The target is a DUF5752 family protein from Heimdallarchaeum, or possibly one domain of it.

Target sequence: MTVNITEKEKIPLLSKPINPPFTFRDPENPSKIYGSALSLKELADILRYIPFFSIEYHTHRIDEDMTISSDLALWLKYVLNLDDLAKEVETIAQTYKGLELKEKLISLINSKLFEGG

Starting binder sequence: NSFFKEEFGLDISLKDVLEYPERGVGEEYSEEDYKKILEKDENGNPVLKDEVKEETKKLFKEKVGGEELSEEMKKNLARDAAYKVLKKVIKENQ

This is the structural model for those sequences.
């Protein structure tokens, strides 16, 4: 084969000019958006203004196989390539709920942002 | 007029505040919880106890800081502040 799809060629085919945003939605009205983030910095900037029930919705999704997953953790892992942070988000989601969940996530995201500069 | 409108100019009712936990984790305040956090005003209407109001005002101001925020952002912070104070008062009066 004279043409091989390399990692560089795959990147243009799979890449977007910008990262897809993460969007916090209302669980009862998914067209209602409470905020969006394109980066870890933007996530840190908006998270405290997001109602906790929207944060719960996006960290406690029930999949087809009845497992619980986190849309937020998946975005951190696959869009931002922050695998360790995604795992920490999943751990917090399994441990906390309500306003405590929101406060723990805010603290976690801010600590990672300041560690990385 | 609600406490939130008089103190902060925010259009948030007591009902909005009390129902906020229900939206997320499906928590509902019990009758015993209401006795711990509510009192009656001069007309017999339920209102937050003074200690709850004062703690909520303090926590809300801390959450806002000196930032200029939209009304919607302030509403979300006010609901968070009230919820945190309500849970604290209920837990301390178990």
């Amino acid at each position: 084969m004279t043409v091989n799809i390399t990692e560089k060629e795959k990147i243009p085919l799979l890449s977007k000019p910008i990262n897809p945003p993460f969007t916090f939605r209302d669980p009862e009205n998914p067209s209602k958006i409470y905020g969006s983030a394109l980066s870890l910095k933007e996530l840190a900037d908006i998270l405290r203004y997001i109602p906790f029930f929207s944060i719960e919705y996006h960290t406690h999704r029930i999949d087809e196989d009845m497992t619980i997953s986190s849309d937020l953790a998946l975005w951190l892992k696959y869009v931002l390539n922050l695998d360790d942070l995604a795992k920490e988000v999943e751990t917090i989601a399994q441990t906390y709920k309500g306003l405590e969940l929101k406060e723990k996530l805010i603290s976690l995201i801010n600590s990672k942002l300041f560690e990385g500069g | 007029n609600s406490f939130f409108k008089e103190e902060f100019g925010l259009d948030i009712s007591l009902k909005d505040v009390l129902e906020y936990p229900e939206r997320g984790v499906g928590e509902e305040y019990s009758e015993e919880d209401y006795k711990k956090i509510l009192e009656k005003d001069e007309n017999g209407n339920p209102v937050l106890k003074d200690e709850v109001k004062e703690e909520t005002k303090k926590l809300f101001k801390e959450k806002v800081g000196g930032e200029e925020l939209s009304e919607e952002m302030k509403k979300n912070l006010a609901r968070d502040a009230a919820y945190k104070v309500l849970k604290k008062v209920i837990k301390e009066n178990q």

Every structure and outcome here is a model's prediction, and none comes from a lab.

The first step changes the binder's Arg23 to Asn, Val25 to Gln and Tyr83 to Gln. Which binds more tightly, this variant or the running best, for now the starting design?

Prediction: The running best, by far. Arg23 forms salt bridges with the target's Asp26 and Glu28, Val25 lies against its Lys97, and Tyr83 covers its Phe52 and Leu99. Neutral, polar amides probably replace that charge and hydrophobic surface poorly, but the model cannot place the variant reliably, so no single change can be blamed.

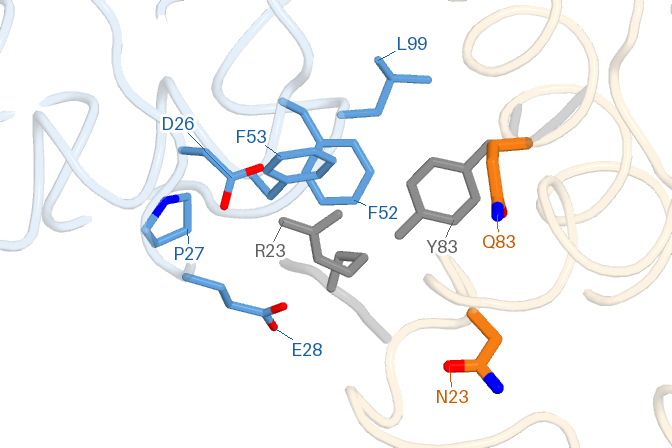
Arg23 to Asn and Tyr83 to Gln, overlaid on the earlier pose, with old side chains gray, new ones orange and target residues, including Asp26, Glu28, Phe52 and Leu99, blue. In every panel, a dashed line is a polar contact in that particular model; the text counts only contacts that most of the models share.

Would changing the binder's Gly26 to Asp and Lys63 to Arg improve our hit?

Prediction: Yes, an improvement. Gly26, in a loop, has no lasting contact, whereas Asp reaches the target's Phe52 and Gly98. Arg63, in helix 4, keeps the backbone hydrogen bond that Lys makes to the target's Arg48. The added loop contact may help, though the changes are not tested separately. Both enter the running best.

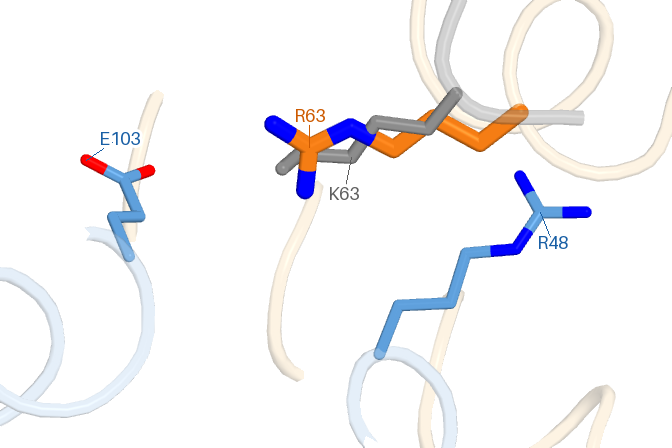
Lys63 to Arg, with the target's Arg48 and Glu103.

How should a variant with Lys84 to Leu, in the binder's helix 5, rank against the running best?

Prediction: Above it. Lys84 forms a salt bridge with the target's Glu103, and Leu gives that up to rest against the target's Leu99. An exposed charge pair competes with water, so a hydrophobic contact may be worth more here. Elsewhere, the binder's Asn76 gains contact with the target's Tyr49, while Val25 leaves the target's Lys97. Leu84 is carried forward.

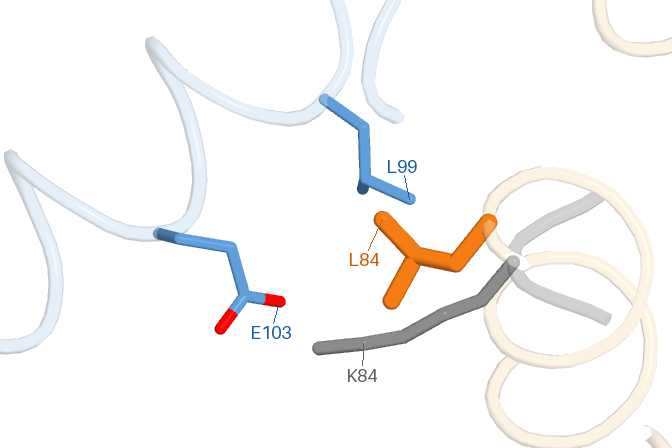
Lys84 to Leu, with the target's Leu99 and Glu103.

Next come Gly24 to Ile, Leu69 to Ile and Asn76 to Tyr. Does this variant or the running best hold the target more tightly?

Prediction: The running best, by a wide margin. The binder's Leu69 and Asn76 both lie against the target's Tyr49, and Asn76 hydrogen bonds to the backbone there and at Arg48. Gly24 only grazes the target's Phe52 and Glu56. Added bulk or branching could disturb these fits, but the variant has no dependable pose to show how.

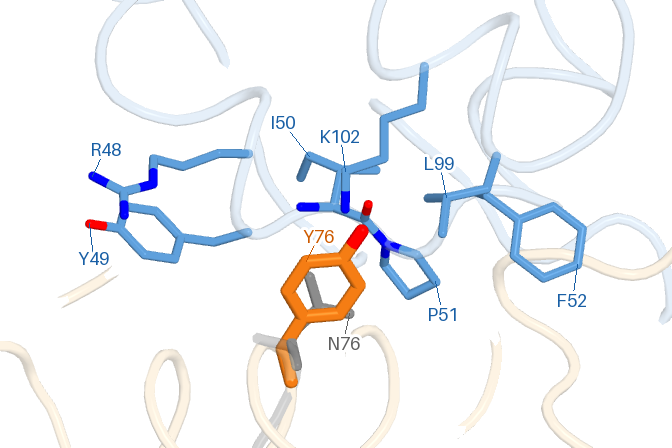
Asn76 to Tyr, overlaid on the earlier pose, with target residues including Arg48, Tyr49 and Pro51.

Would we gain by changing the binder's Arg63 back to Lys and Asp80 to Leu?

Prediction: No, this is a large setback, with no clear binding arrangement. In the running best, Arg63 also forms a salt bridge with the target's Glu103. Asp80 touches the target's Leu99 and pairs with its Lys102, despite sitting near the like-charged Glu103. Since the starting design tolerates Lys63, losing the Asp80 charge pair is the likelier cause, though that is an inference.

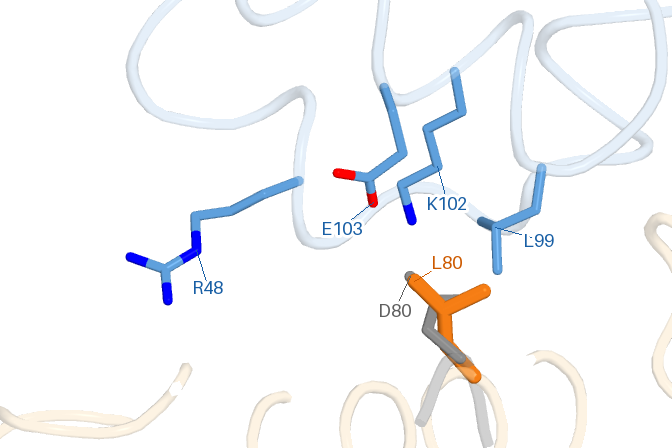
Asp80 to Leu, overlaid on the earlier pose, with the target's Arg48, Leu99, Lys102 and Glu103.

Where does a binder with Tyr83 to Thr and Leu84 to Phe rank against the running best?

Prediction: Far below it. Tyr83 spans the target's Phe52 and Leu99, while the shorter Thr reaches only Leu99. Phe84 lies against the target's Glu103 instead of Leu99, and the binder's Asn76 loses its packing with the target's Tyr49. Together, the changes seem to leave the hydrophobic patch less well covered.

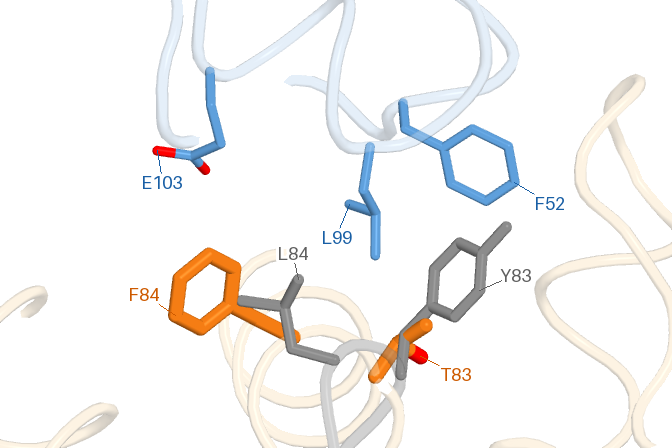
Tyr83 to Thr and Leu84 to Phe, with the target's Phe52, Leu99 and Glu103.

Compare the running best with a variant carrying Glu27 to Gln and Tyr83 to Met. Which is the tighter binder?

Prediction: The running best, by a long way. The binder's Glu27 is a loop residue without a regular target partner, which points suspicion at position 83. Met is hydrophobic but flexible, and may not match a flat ring against the target's Phe52 and Leu99. The variant's placement is too uncertain to check.

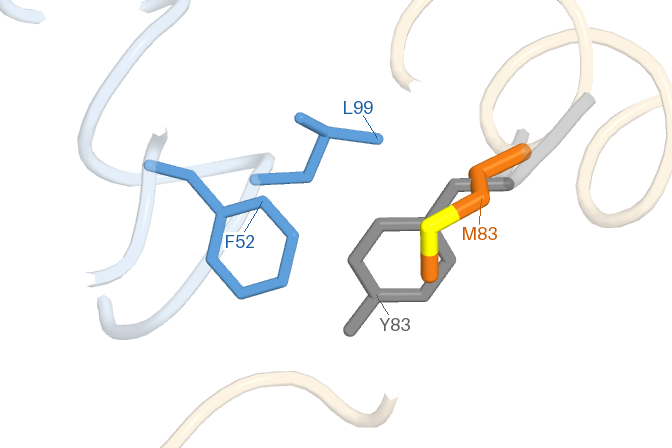
Tyr83 to Met, with the target's Phe52 and Leu99.

Would swapping in Val25 to Arg and Met73 to Phe give us a better hit?

Prediction: No, a much worse one. The binder's Val25 sits against the target's Glu56 and makes a backbone hydrogen bond to it, while Met73 in helix 5 leans on the target's Tyr49. Arg could in principle pair with Glu56, and Phe could stack with Tyr49, but the model finds no convincing complex. The larger side chains may not fit.

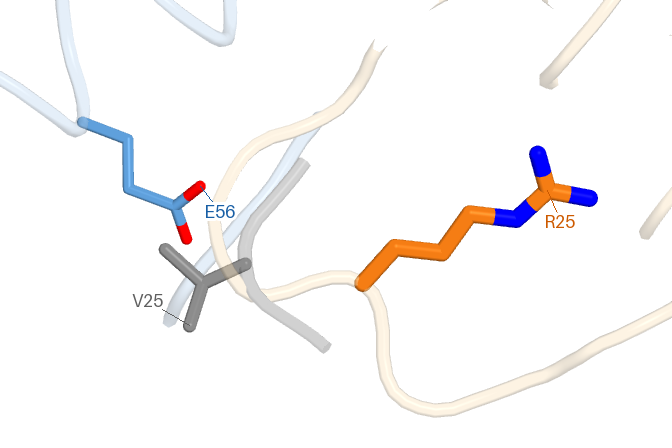
Val25 to Arg, with the target's Glu56.

How should Lys58 to Glu, in the binder's helix 4, be ranked against the running best?

Prediction: Well below it, a large drop. Neither Lys nor Glu keeps up any contact with the target, so the contacts do not explain this. Reversing a charge might affect the binder's own fold or its long-range electrostatics.

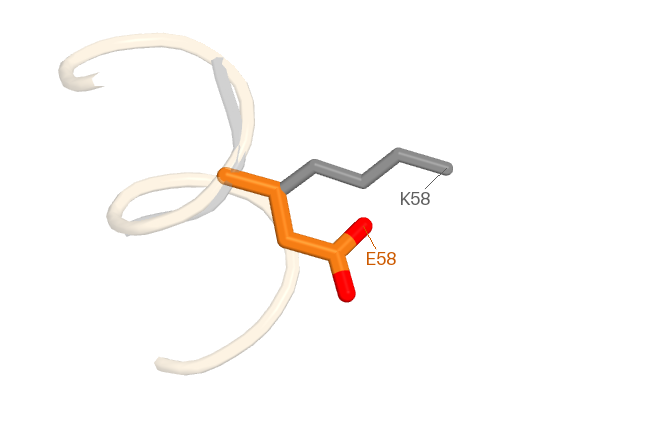
Lys58 to Glu, with the old binder overlaid on the new pose and no target residue near enough to draw.

This step combines Arg23 to Tyr, Val25 to Glu and Met73 to Val. Which grips the target better, the variant or the running best?

Prediction: The running best, by far, and the variant's pose is unresolved. Tyr cannot make the binder's Arg23 salt bridges to the target's Asp26 and Glu28. Glu25 would bring a negative charge beside the target's Glu56, and Val73 may be too short to reach its Tyr49. Any of these could contribute.

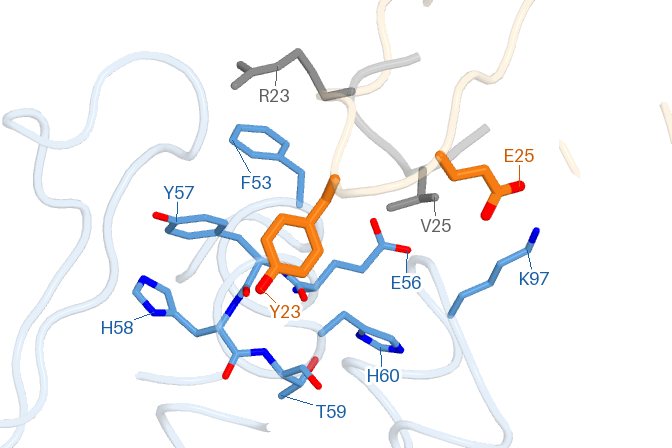
Arg23 to Tyr and Val25 to Glu, overlaid on the earlier pose, with target residues including Phe53, Glu56 and Lys97.

Would the binder be improved by Tyr20 to Arg, Arg23 to Lys and Glu67 to Trp?

Prediction: No, it suffers a major setback. Tyr20, in helix 2, nestles against the target's Pro51, Phe52 and Phe53 and hydrogen bonds to the Phe52 backbone. Glu67, in a loop, pairs with the target's Arg48. Lys23 preserves a positive charge, but the other changes remove a ring and an acid that suit their partners. The model offers no trustworthy pose.

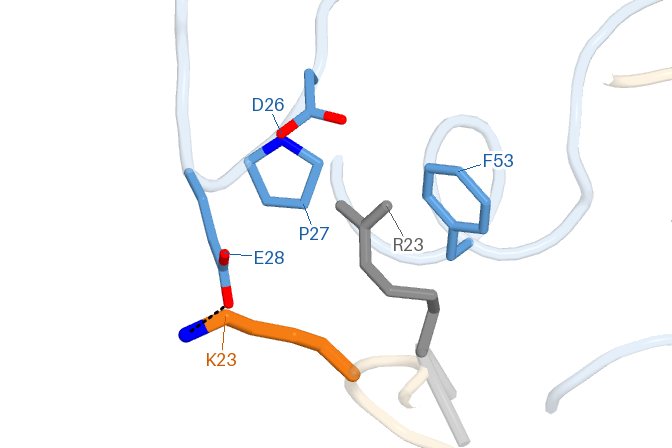
Arg23 to Lys, with the target's Asp26, Pro27, Glu28 and Phe53.

Where should we place Tyr20 to Ala with Glu67 to Pro, relative to the running best?

Prediction: Far below it, with no settled pose. Ala strips away the ring that meets the target's Phe52 and Phe53. Pro cannot form the salt bridge to the target's Arg48 and also constrains the binder's loop. Either loss could account for the drop.

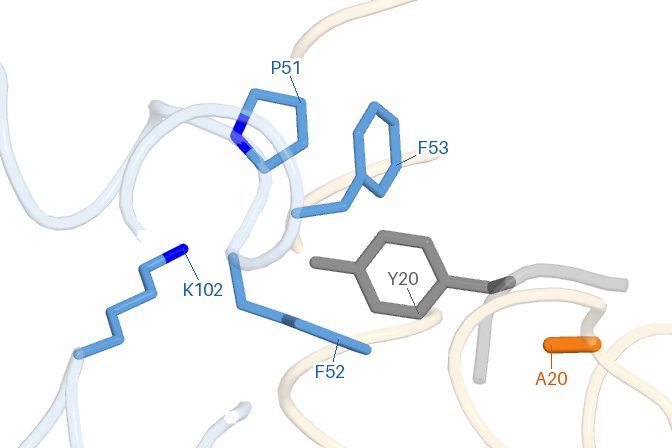
Tyr20 to Ala, with the target's Pro51, Phe52, Phe53 and Lys102.

Set Glu55 to Arg, in the binder's helix 4, against the running best. Which binds more tightly?

Prediction: The running best, by a large margin. Position 55 has no consistent target contact with either side chain, yet the binder's pose shifts. No local contact explains that. As at position 58, reversing a charge away from the interface proves costly in the model.

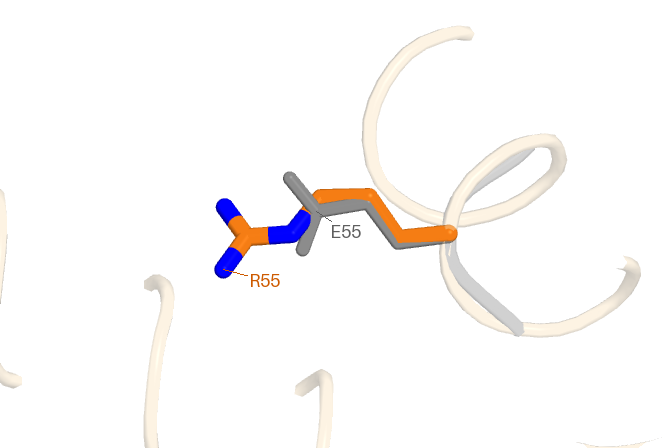
Glu55 to Arg, with the old binder overlaid on the new pose and no target residue near enough to draw.

Would changing the binder's Glu27 to Asp and Tyr83 to Leu improve our hit?

Prediction: No, it is a large step backward, and the model cannot dock the variant with confidence. Asp keeps the charge at a position without a stable contact. Leu keeps hydrophobicity but lacks the ring that spans the target's Phe52 and Leu99. Gln, Thr, Met and Leu at position 83 all appear in much weaker predictions, which suggests a need for Tyr's shape, although each comes with other changes.

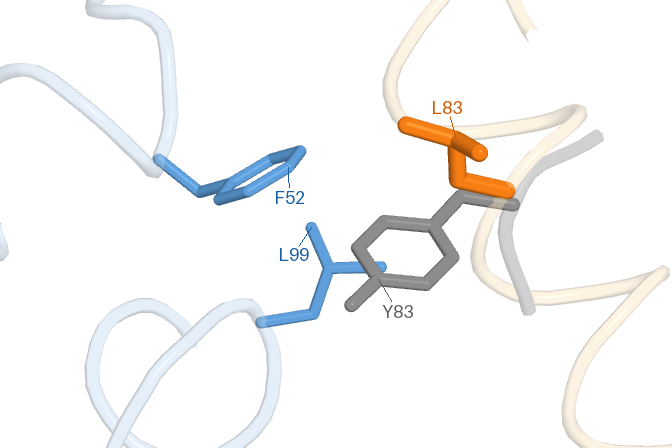
Tyr83 to Leu, with the target's Phe52 and Leu99.

How does a binder with Tyr20 to Val and Arg23 to His rank against the running best?

Prediction: Far lower, and its position on the target is uncertain. Both original residues touch the target's Phe53. Val has neither Tyr's reach nor its hydroxyl, and His is shorter than Arg and usually uncharged. Helix 2 probably loses much of its hold on the target's aromatic patch.

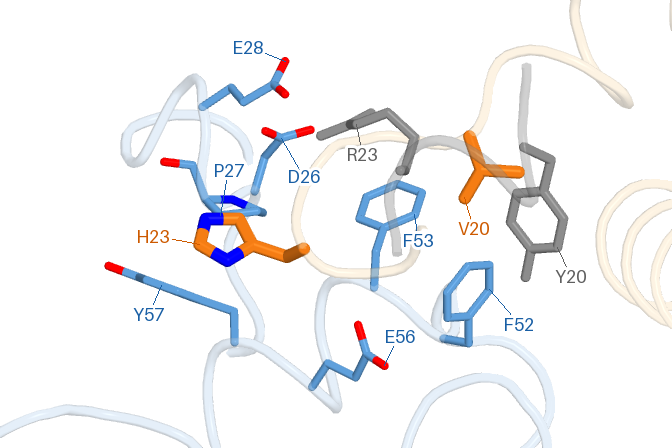
Tyr20 to Val and Arg23 to His, overlaid on the earlier pose, with target residues including Asp26, Glu28, Phe52 and Phe53.

Which holds the target more tightly, the running best or a variant with just Glu67 to Val?

Prediction: The running best, by far. The salt bridge to the target's Arg48 disappears, and Val merely brushes its Tyr49. The binder's Tyr20 also loses its hydrogen bond to the target's Phe52 backbone, and Asn76 its packing with the target's Tyr49. This lone change suggests that Glu67 helps seat the wider interface, consistent with the results for Trp and Pro.

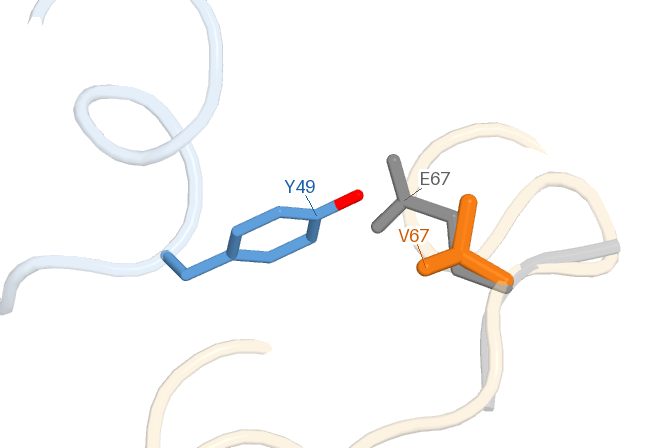
Glu67 to Val, with the old binder overlaid on the new pose, beside the target's Tyr49.

Would adopting Asn1 to Ser, Pro21 to Phe and Leu86 to Met improve the binder?

Prediction: Yes, it would. None of the new side chains stays in contact with the target, and Pro21 only skims the target's Phe52, so the effect looks indirect. The binder's Lys87 gains a salt bridge with the target's Glu100. Arg23 gains contact with the target's Phe52 but loses its salt bridges to the target's Asp26 and Glu28, and Val25 loses its hydrogen bond to the target's Glu56. Removing a proline may let helix 2 settle differently, but no change is isolated. All three join the running best.

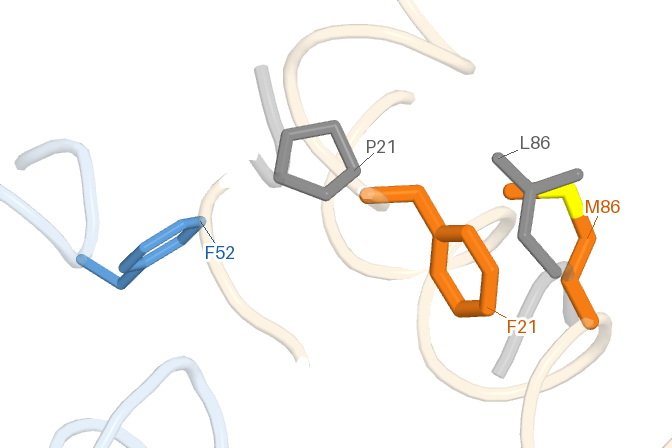
Pro21 to Phe and Leu86 to Met, with the target's Phe52.

How should a variant with Ser2 to Asn and Asn76 to Arg rank against the running best?

Prediction: Above it. Arg76 keeps Asn's packing against the target's Tyr49 and the hydrogen bond to its backbone, and adds another to the backbone of the target's Tyr34. A long, flexible hydrogen bond donor seems to suit this spot, where Tyr was part of a much weaker variant. Position 2 has no sustained contact, so Arg76 is the likelier contributor, though it is not tested alone. Both changes are kept.

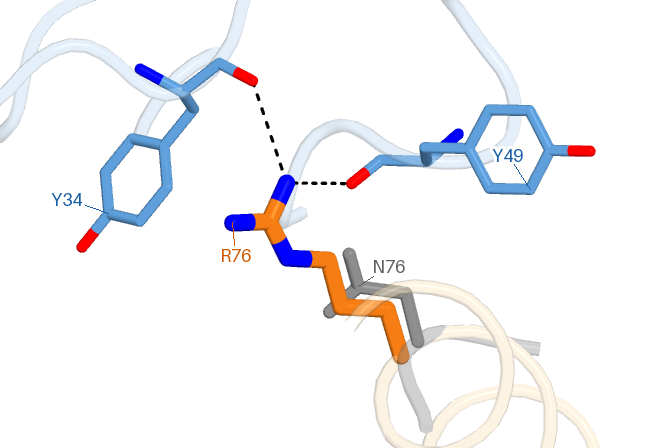
Asn76 to Arg, with the target's Tyr34 and Tyr49.

That variant is the best overall, predicted to bind far better than the start, with a confidently modelled interface. It carries Asn1 to Ser, Ser2 to Asn, Pro21 to Phe, Gly26 to Asp, Lys63 to Arg, Asn76 to Arg, Lys84 to Leu and Leu86 to Met.

Final binder sequence: SNFFKEEFGLDISLKDVLEYFERGVDEEYSEEDYKKILEKDENGNPVLKDEVKEETKKLFKERVGGEELSEEMKKRLARDAAYLVMKKVIKENQ

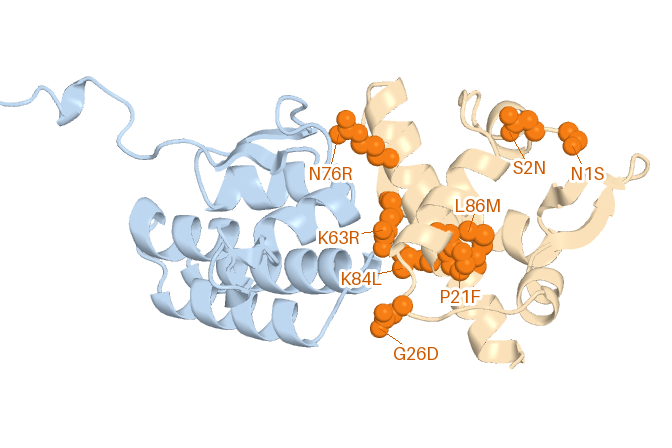
The whole final complex, with the target pale blue, the binder pale orange and side chains that differ from the start as orange spheres.

What does this target want? The predictions favor covering its Phe52, Phe53 and Leu99 with the binder's Tyr20 and Tyr83 rings and a hydrophobic Leu84. The binder's Arg23 also lies against those phenylalanines, while its early salt bridges appear dispensable. Around the target's Tyr49, they favor the binder's aliphatic Leu69, Met73 and Leu77, with Arg76 reaching the target's backbone.

Complementary charges complete the modelled interface. The binder's Glu67 pairs with the target's Arg48, the best supported of these pairings. The binder's Asp26, Arg63, Asp80 and Lys87 pair with the target's Lys97, Glu103, Lys102 and Glu100, respectively.

The predictions argue against removing the acid at binder position 67 or reversing the charges at 55 and 58. Less firmly, because those changes come in groups, they also argue against replacing Tyr20, Arg23, Asp80 or Tyr83, or disturbing Val25 and Met73.